The target is the bacterial hydroxyphenylacetyl-CoA thioesterase PaaI.

Target sequence: MNSPEELAQAVVKKMYDNDPFSQWLGIEVSGVAPHKATCTMEVRKEMLNGFGVTHGGIAYSLADSAFAFASNTVGQVSVSIDNSISYPAPVRPGDTLTASAELRSAANRVATYDVNVINQDNTVVALFRGTVYRTKKQHFPESN

Starting minibinder sequence: QRDRSLEFSLTEDAFALRFRFGGEQVDVVFPFDDPENLFSDSIDFSGIRRALRLAEKAEDAGDAESQRLAEKLYEALDQLFDAIEERRKEAARQ

Predicted starting complex, target first:
């Protein structure tokens, strides 16, 4: 008999193992629980734009991965239908970023998650909110 | 009632849906014939979001017919997302 915690970890492992983009970025999953995911990454110098500033999409991509993992921890295949992000502080090469995704509200088939992205100094560098539609399809449909 | 209804279709070419409830109407069309629509990070799901808000209003109304319409919307969206997934798999194999 699987616990909600075991299901959450199994879903995120399956998703991450099949997610070459997150792997290519160097995103690592450091914590998983029902409705929660924590991911980290190092900001590399090739992530700069033409002005020598980290591309805005780096923090977005980390937040989006953490959101995707957290929102699917319930076992239902859940698809992103809306998100928004703001950037209260800059991201610099050499930063260690931590994204923490958590459930904020849920209805029957719709759920909203917040992701808080901080650097190594605990400065908030991105605030992300995403909404998923929860499909009836399961990540692990295997049962007799 | 005539002012509440949900109709949808799923063909090889497109998904289409019309949802009427509470004096509002939402139309969703998702064509399948452009791979950029299937693989873009910028897929526009705004019509789906509006349809889901309308389904929440239908659920909140509480009567059996309104709840059945909300469930019919979920059925339609489940079929849409299944179809998107299958087409993504086909395109990736080519």
């Amino acid at each position: 008999m699987n616990s909600p915690e075991e299901l959450a970890q199994a879903v995120v492992k399956k998703m991450y193992d099949n997610d070459p983009f997150s792997q290519w970025l160097g995103i690592e999953v450091s914590g998983v629980a029902p409705h929660k995911a924590t991911c980290t990454m190092e900001v590399r110098k090739e992530m700069l734009n033409g002005f020598g500033v980290t591309h805005g999409g780096i923090a977005y991509s980390l937040a989006d991965s953490a959101f995707a993992f957290a929102s699917n921890t319930v076992g239902q295949v859940s698809v992103s239908i809306d998100n928004s992000i703001s950037y209260p502080a800059p991201v610099r090469p050499g930063d260690t970023l931590t994204a923490s995704a958590e459930l904020r509200s849920a209805a029957n088939r719709v759920a909203t998650y917040d992701v808080n992205v901080i650097n190594q100094d605990n400065t908030v560098v991105a605030l992300f909110r995403g909404t998923v539609y929860r499909t009836k399809k399961q990540h692990f449909p295997e049962s007799n | 009632q005539r002012d509440r209804s949900l109709e949808f279709s799923l063909t090889e070419d497109a998904f289409a849906l019309r949802f009427r409830f509470g004096g509002e109407q939402v139309d969703v069309v998702f064509p399948f014939d452009d791979p950029e629509n299937l693989f873009s990070d910028s897929i526009d799901f705004s019509g789906i979001r509006r349809a889901l808000r309308l389904a929440e209003k239908a659920e909140d109304a509480g009567d059996a017919e309104s709840q059945r319409l909300a469930e019919k919307l979920y059925e339609a969206l489940d079929q849409l997302f299944d179809a998107i997934e299958e087409r993504r798999k086909e395109a990736a194999r080519q």

All structures and binding effects described here come from computation, not from experiment.

Round 1 makes the replacements F45L and R49K in the binder, and the score is essentially unchanged. Leucine at loop position 45 rests against target I81, as phenylalanine does. In helix 2, R49 lies against target T131, whereas K49 contacts target I81 and D82 and forms a salt bridge with the latter. Retaining one hydrophobic and one positive side chain may be why the pair is tolerated. The starting design remains the current lead.

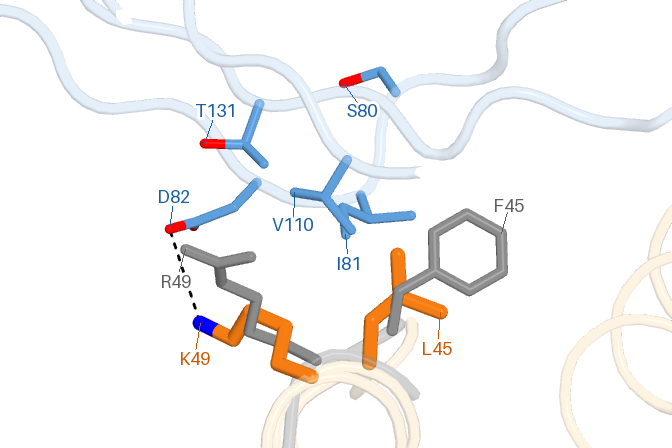
R49K and F45L near target I81, D82 and T131, with old side chains in gray, new ones in orange and target residues in blue. Only one of the repeated predictions is pictured each time, with dashes for its possible hydrogen bonds; the discussion ignores those that don't recur across predictions.

Round 2 tries L10H and R93A, and the calculation has no clear preference. Binder position 10 lies in strand 1 and position 93 in helix 3. Neither keeps up a contact with the target before or after replacement, and neither change is carried forward.

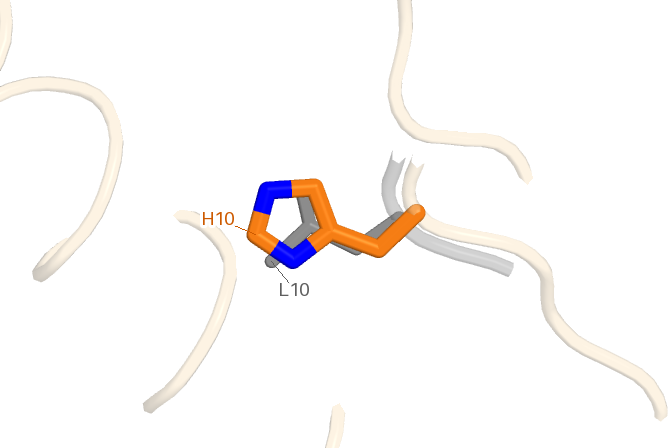
L10H in the binder, with no target residue near enough to show.

In round 3, D78N and E85L are strongly disfavored by the calculation. Both remove negative charges from helix 3. In the current lead, D78 forms a salt bridge with target R109, hydrogen bonds to target Y133 and touches target K136, while E85 pairs with target K137. The variant cannot be placed reliably on the target. This basic patch probably needs acidic partners, although the two losses cannot be weighed separately.

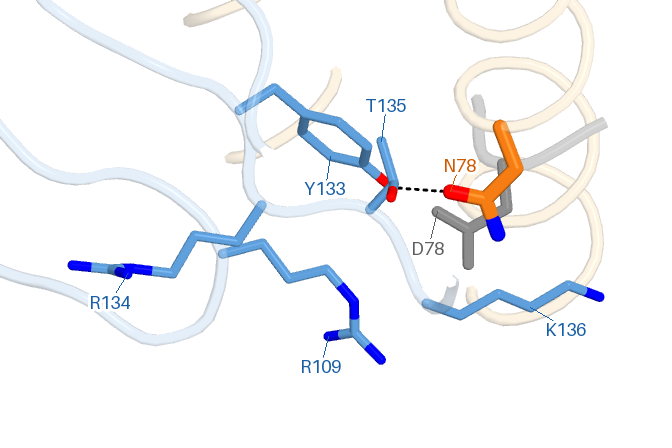
D78N beside target R109, Y133 and K136.

Round 4 combines L52I and E59N, giving a design that is inferior by the score. Both sites are in helix 2. Isoleucine preserves the contacts with target V110 and Y133, but the hydrogen bond from E59 to target N108 gives way to a glancing touch. Asparagine may be too short to keep that bond, and the beta-branched isoleucine may suit the helix less than leucine.

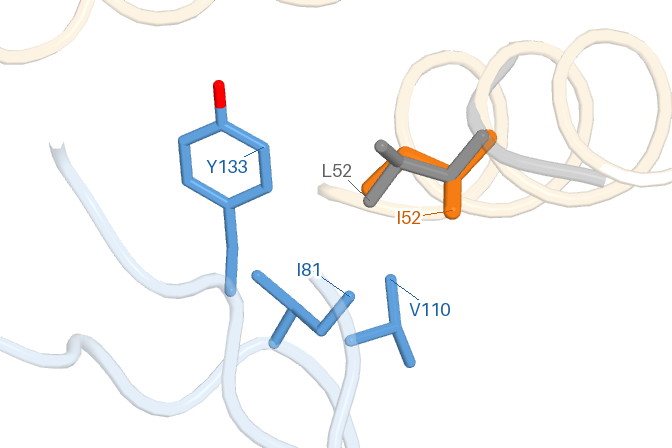
L52I with target I81, V110 and Y133.

The replacements of round 5, E56V and D78P, are far inferior by the score. Binder E56, in helix 2, only grazes target A107 and V110, whereas D78 engages target R109, Y133 and K136. No dependable bound arrangement emerges for the variant. Proline removes a well-connected carboxylate and may disrupt the helix, though its effect is not isolated.

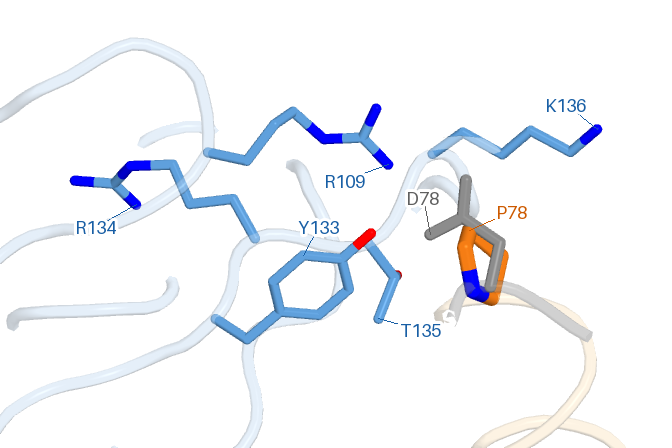
D78P near target R109, Y133 and K136, with the variant overlaid on the current lead's pose.

Round 6 introduces E59T and F81W, which the calculation heavily disfavors. T59 loses the hydrogen bond to target N108. In helix 3, F81 sits against target V79 and Y133; tryptophan keeps the first contact but trades the second for target T135. The larger ring may fit poorly. A new salt bridge between binder D82 and target K136 does not compensate.

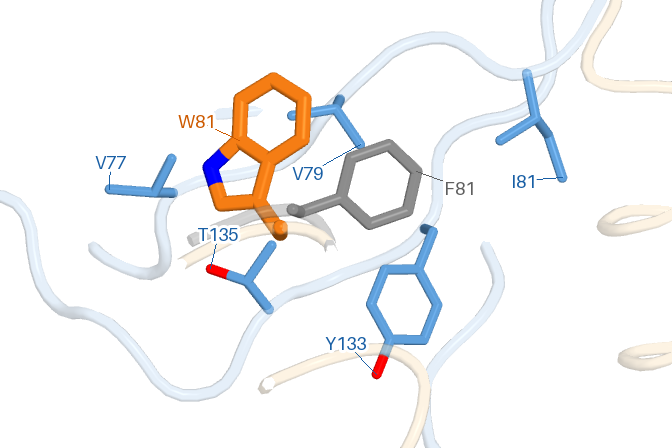
F81W among target V79, Y133 and T135.

With F45L and Y74W, round 7 is inferior by the score. Binder Y74, in helix 3, leans on target R109 and has a backbone hydrogen bond with target Y133. Tryptophan keeps both and adds packing against that tyrosine. L45 only brushes target I81, which binder F81 now reaches. Since F45L is tolerated in round 1, the tryptophan or the combination may be responsible, but the contacts do not settle it.

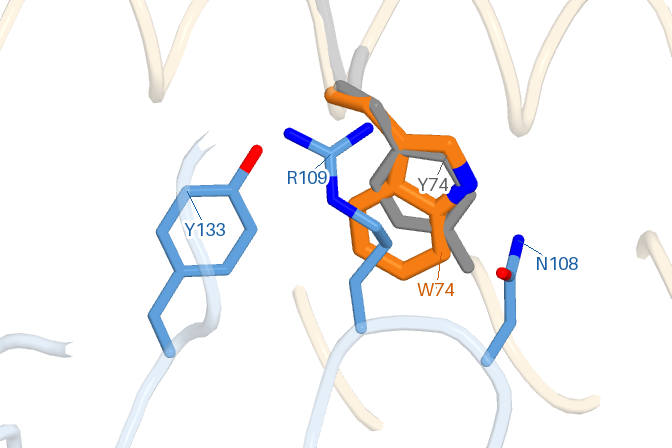
Y74W next to target N108, R109 and Y133.

Round 8 pairs R49I with F81Y and is strongly disfavored. I49 contacts target I81 and D82 in place of T131, but has no charge to offer the aspartate. Y81 still meets target V79 and Y133, while bringing a hydroxyl to a largely nonpolar contact. Either mismatch could contribute, though the contacts alone do not explain so large a drop.

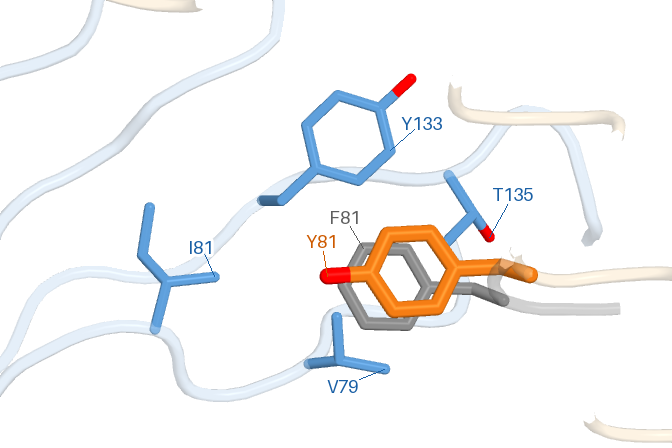
F81Y with target V79, I81, Y133 and T135.

In round 9, F81Y returns alongside L77T, and the result is inferior by the score. Threonine maintains the contact of helix 3 residue L77 with target Y133, but offers less hydrophobic surface. Y81 this time touches target V79 and T135, and binder Y74 picks up target N108. Poorer coverage of target Y133 is a plausible cost.

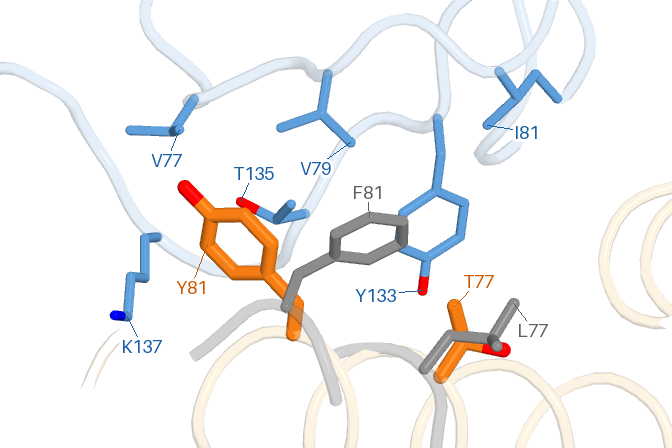
F81Y and L77T near target V79, Y133 and T135.

Round 10 tests Y74E and L77W, and the calculation disfavors them by a wide margin. The first removes the aromatic ring lying against target R109, and the second puts a much bulkier group where leucine meets target Y133. The variant's position is uncertain, so lost packing and crowding are only possible explanations.

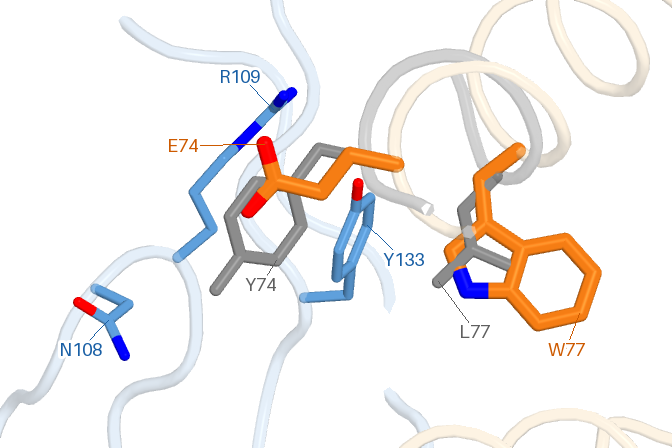
Y74E and L77W beside target N108, R109 and Y133.

Round 11 brings V29S and I48V, a combination favored by the calculation. Binder position 29, in strand 3, has no lasting target contact in either form. Nor does I48 in helix 2, but V48 lightly touches target I81, and binder R49 gains a hydrogen bond to target T131. A subtle adjustment of helix 2 may be involved, though neither replacement can be credited alone. Both are carried forward in the current lead.

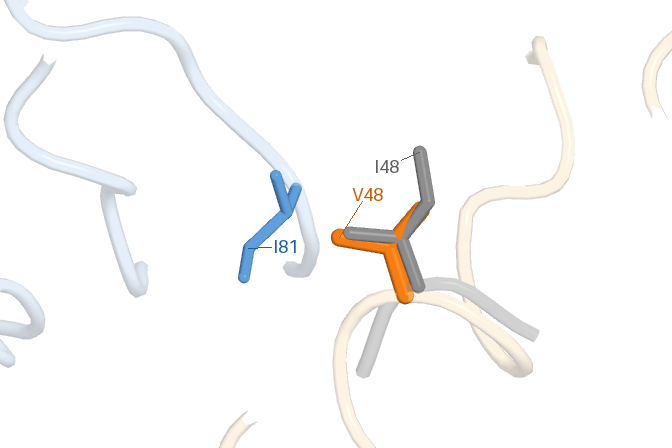
I48V near target I81.

In round 12, R49E and Y74R prove far inferior by the score. In the current lead, R49 forms a salt bridge with target D82. Glutamate would set an acid against that aspartate, while R74 would set a positive charge against target R109. The variant has no trustworthy placement, and repulsion at one or both sites is a reasonable inference.

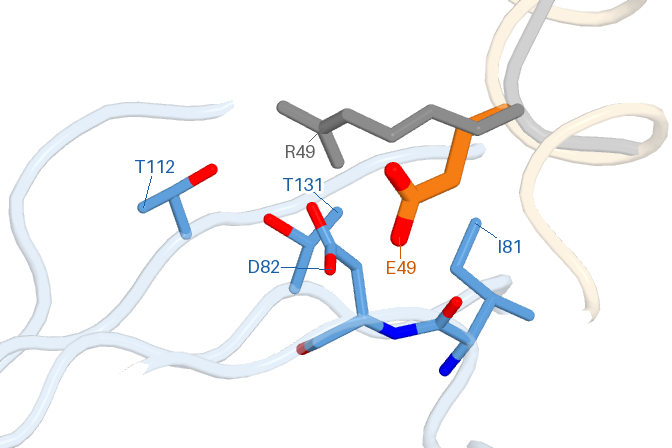
R49E near target I81, D82 and T131, with the variant superimposed on the current lead's pose.

F81L and E85S, the replacements in round 13, are sharply disfavored. Leucine still reaches target V79 and Y133, but serine gives up the salt bridge to target K137. Binder F45 also loses target I81, and R49 loses its hydrogen bond to target T131. Two smaller side chains on helix 3 may alter how the whole binder is seated.

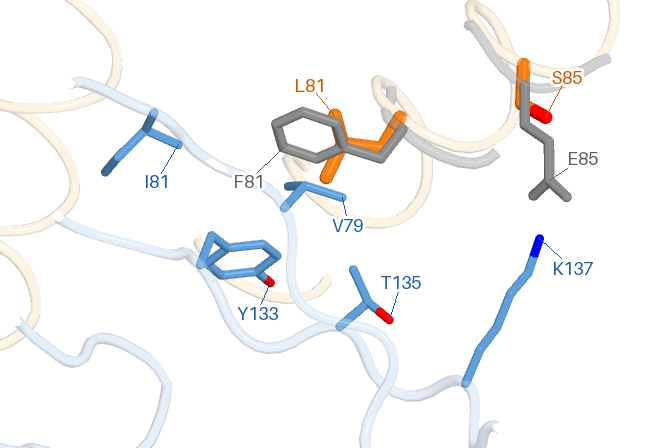
F81L and E85S with target V79, Y133 and K137.

Round 14 makes E36A and E59L, and the design is superior by the score. Binder position 36, in helix 1, has no persistent target contact either way. L59 rests against target N108 in place of the glutamate's hydrogen bond, and the hydrogen bond from binder R49 moves from target T131 to the backbone of target I81. Asparagine and threonine at position 59 largely lose target N108, so contact may matter more than polarity, although E36A could also contribute. Both replacements join the current lead.

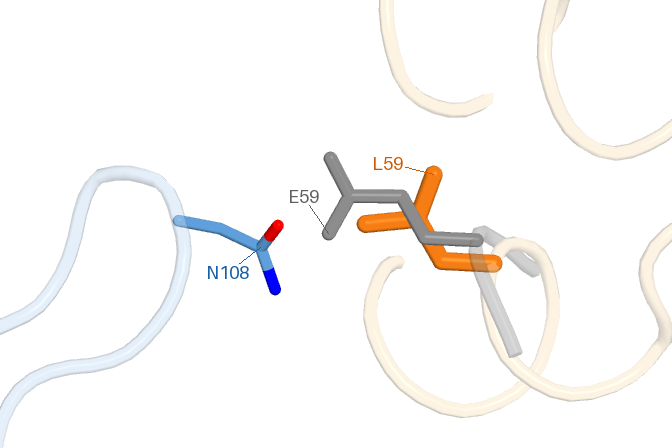
E59L beside target N108.

Round 15 applies E56K and D82T to the binder, and the calculation strongly disfavors the result. In the current lead, E56 hydrogen bonds to target N108, and binder D82, in helix 3, forms a salt bridge with target K137. The variant yields no convincing complex. As in round 3, two acids leave a face that meets basic target residues, and the added lysine may worsen the imbalance.

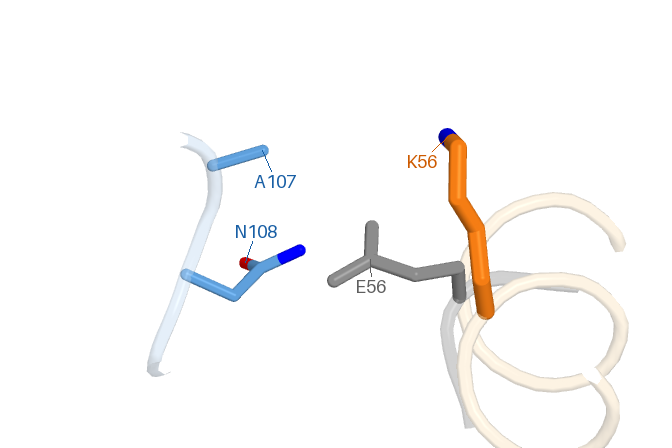
E56K next to target A107 and N108.

With R49K and D82E in the binder, round 16 scores about level with the current lead, which is retained. Lysine preserves the packing against target I81 and the salt bridge to target D82, but not the hydrogen bond to the target backbone. Binder E82 no longer holds target K137. Both charges are conserved, suggesting that charge matters more here than either lost bond.

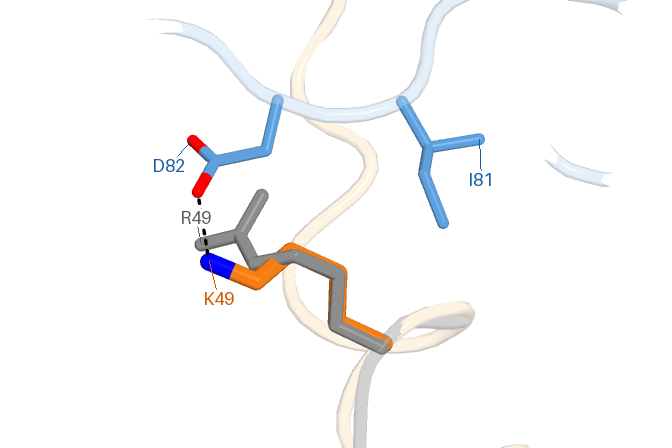
R49K with target I81 and D82.

Round 17 combines V48S and F81V and is far inferior by the score. S48 skims target I81 as valine does, while V81 keeps target V79 but exchanges target Y133 for T135. Binder F45 and R49 both let go of target I81. Instead, binder S42 hydrogen bonds to that residue's backbone, and binder I43 contacts target V79 and pairs with the backbone of target S80. The binder appears to shift, with new contacts that do not repay those lost.

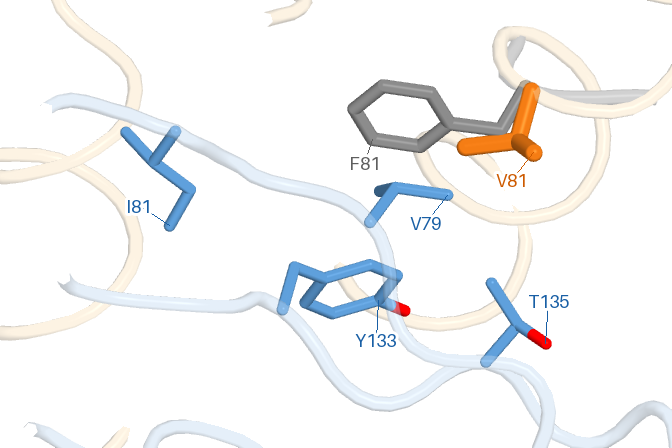
F81V among target V79, I81, Y133 and T135.

Round 18 tries L52K and Y74H, and the variant is greatly inferior by the score. In the current lead, L52 covers target V110 and Y133, where lysine would probably bury a charge. Histidine offers target R109 a smaller, more polar ring than tyrosine. Without a reliable model of the complex, both explanations remain tentative.

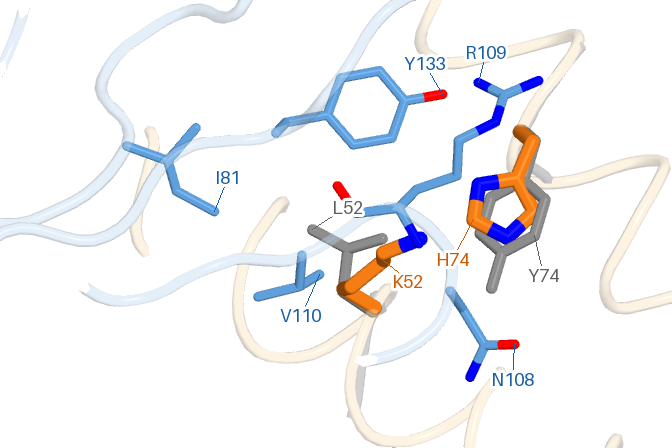
Y74H and L52K near target R109, V110 and Y133, with the variant overlaid on the current lead's pose.

In round 19, F45I and F81W are heavily disfavored by the calculation. I45 loses target I81, and W81 again touches target T135 in place of Y133. The hydrogen bond from binder R49 returns to target T131, and binder I43 pairs with the backbone of target S80. Binder D41 also approaches target D64, a like charge. Lost packing and this repulsion may both contribute.

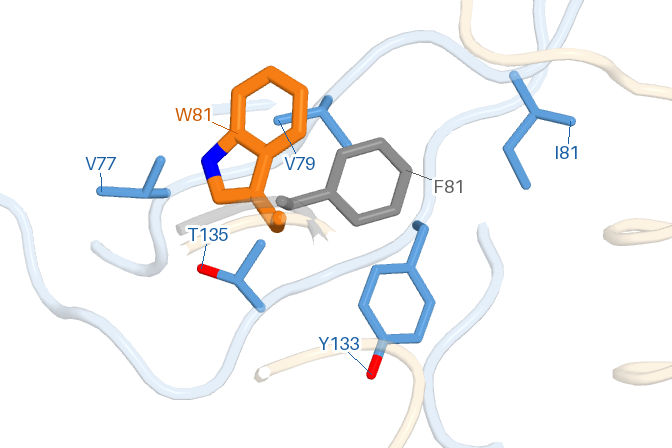
F81W near target V79, I81, Y133 and T135.

The best design overall comes from round 14 and carries V29S, E36A, I48V and E59L. The calculation favors it over the starting design, and its interface is predicted with confidence.

Final sequence: QRDRSLEFSLTEDAFALRFRFGGEQVDVSFPFDDPANLFSDSIDFSGVRRALRLAEKALDAGDAESQRLAEKLYEALDQLFDAIEERRKEAARQ

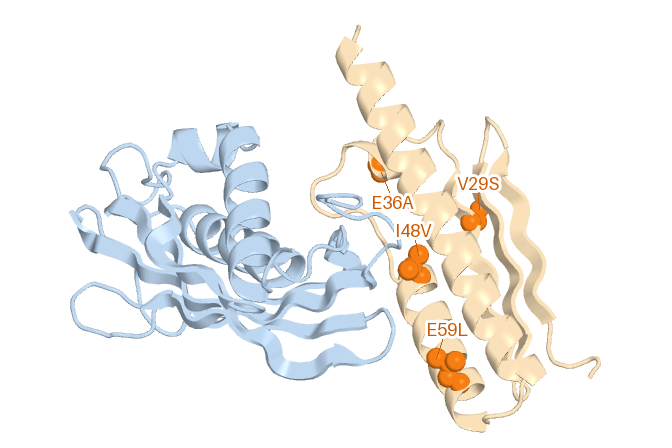
The final complex, with the target in pale blue, the binder in pale orange and side chains that differ from the start as orange spheres.

The predictions favor a binder with a hydrophobic center: F45 against target I81, L52 against target V110 and Y133, L77 against target Y133, and F81 across target V79 and Y133, with Y74 alongside target R109. Every variant altering binder position 52, 74, 77 or 81 is disfavored, though always with a second replacement present. The predicted gains come from replacements at the rim or away from the interface that leave this center intact.

Around the center, the predictions favor complementary charges: arginine or lysine at binder position 49 for target D82, and acids at binder positions 78, 82 and 85 for the patch formed by target R109, K136 and K137. Binder E56 and L59 suit target N108. On these predictions, the changes to avoid are removing or reversing the complementary charges, putting charge into the hydrophobic center, resizing F81 and placing proline in helix 3.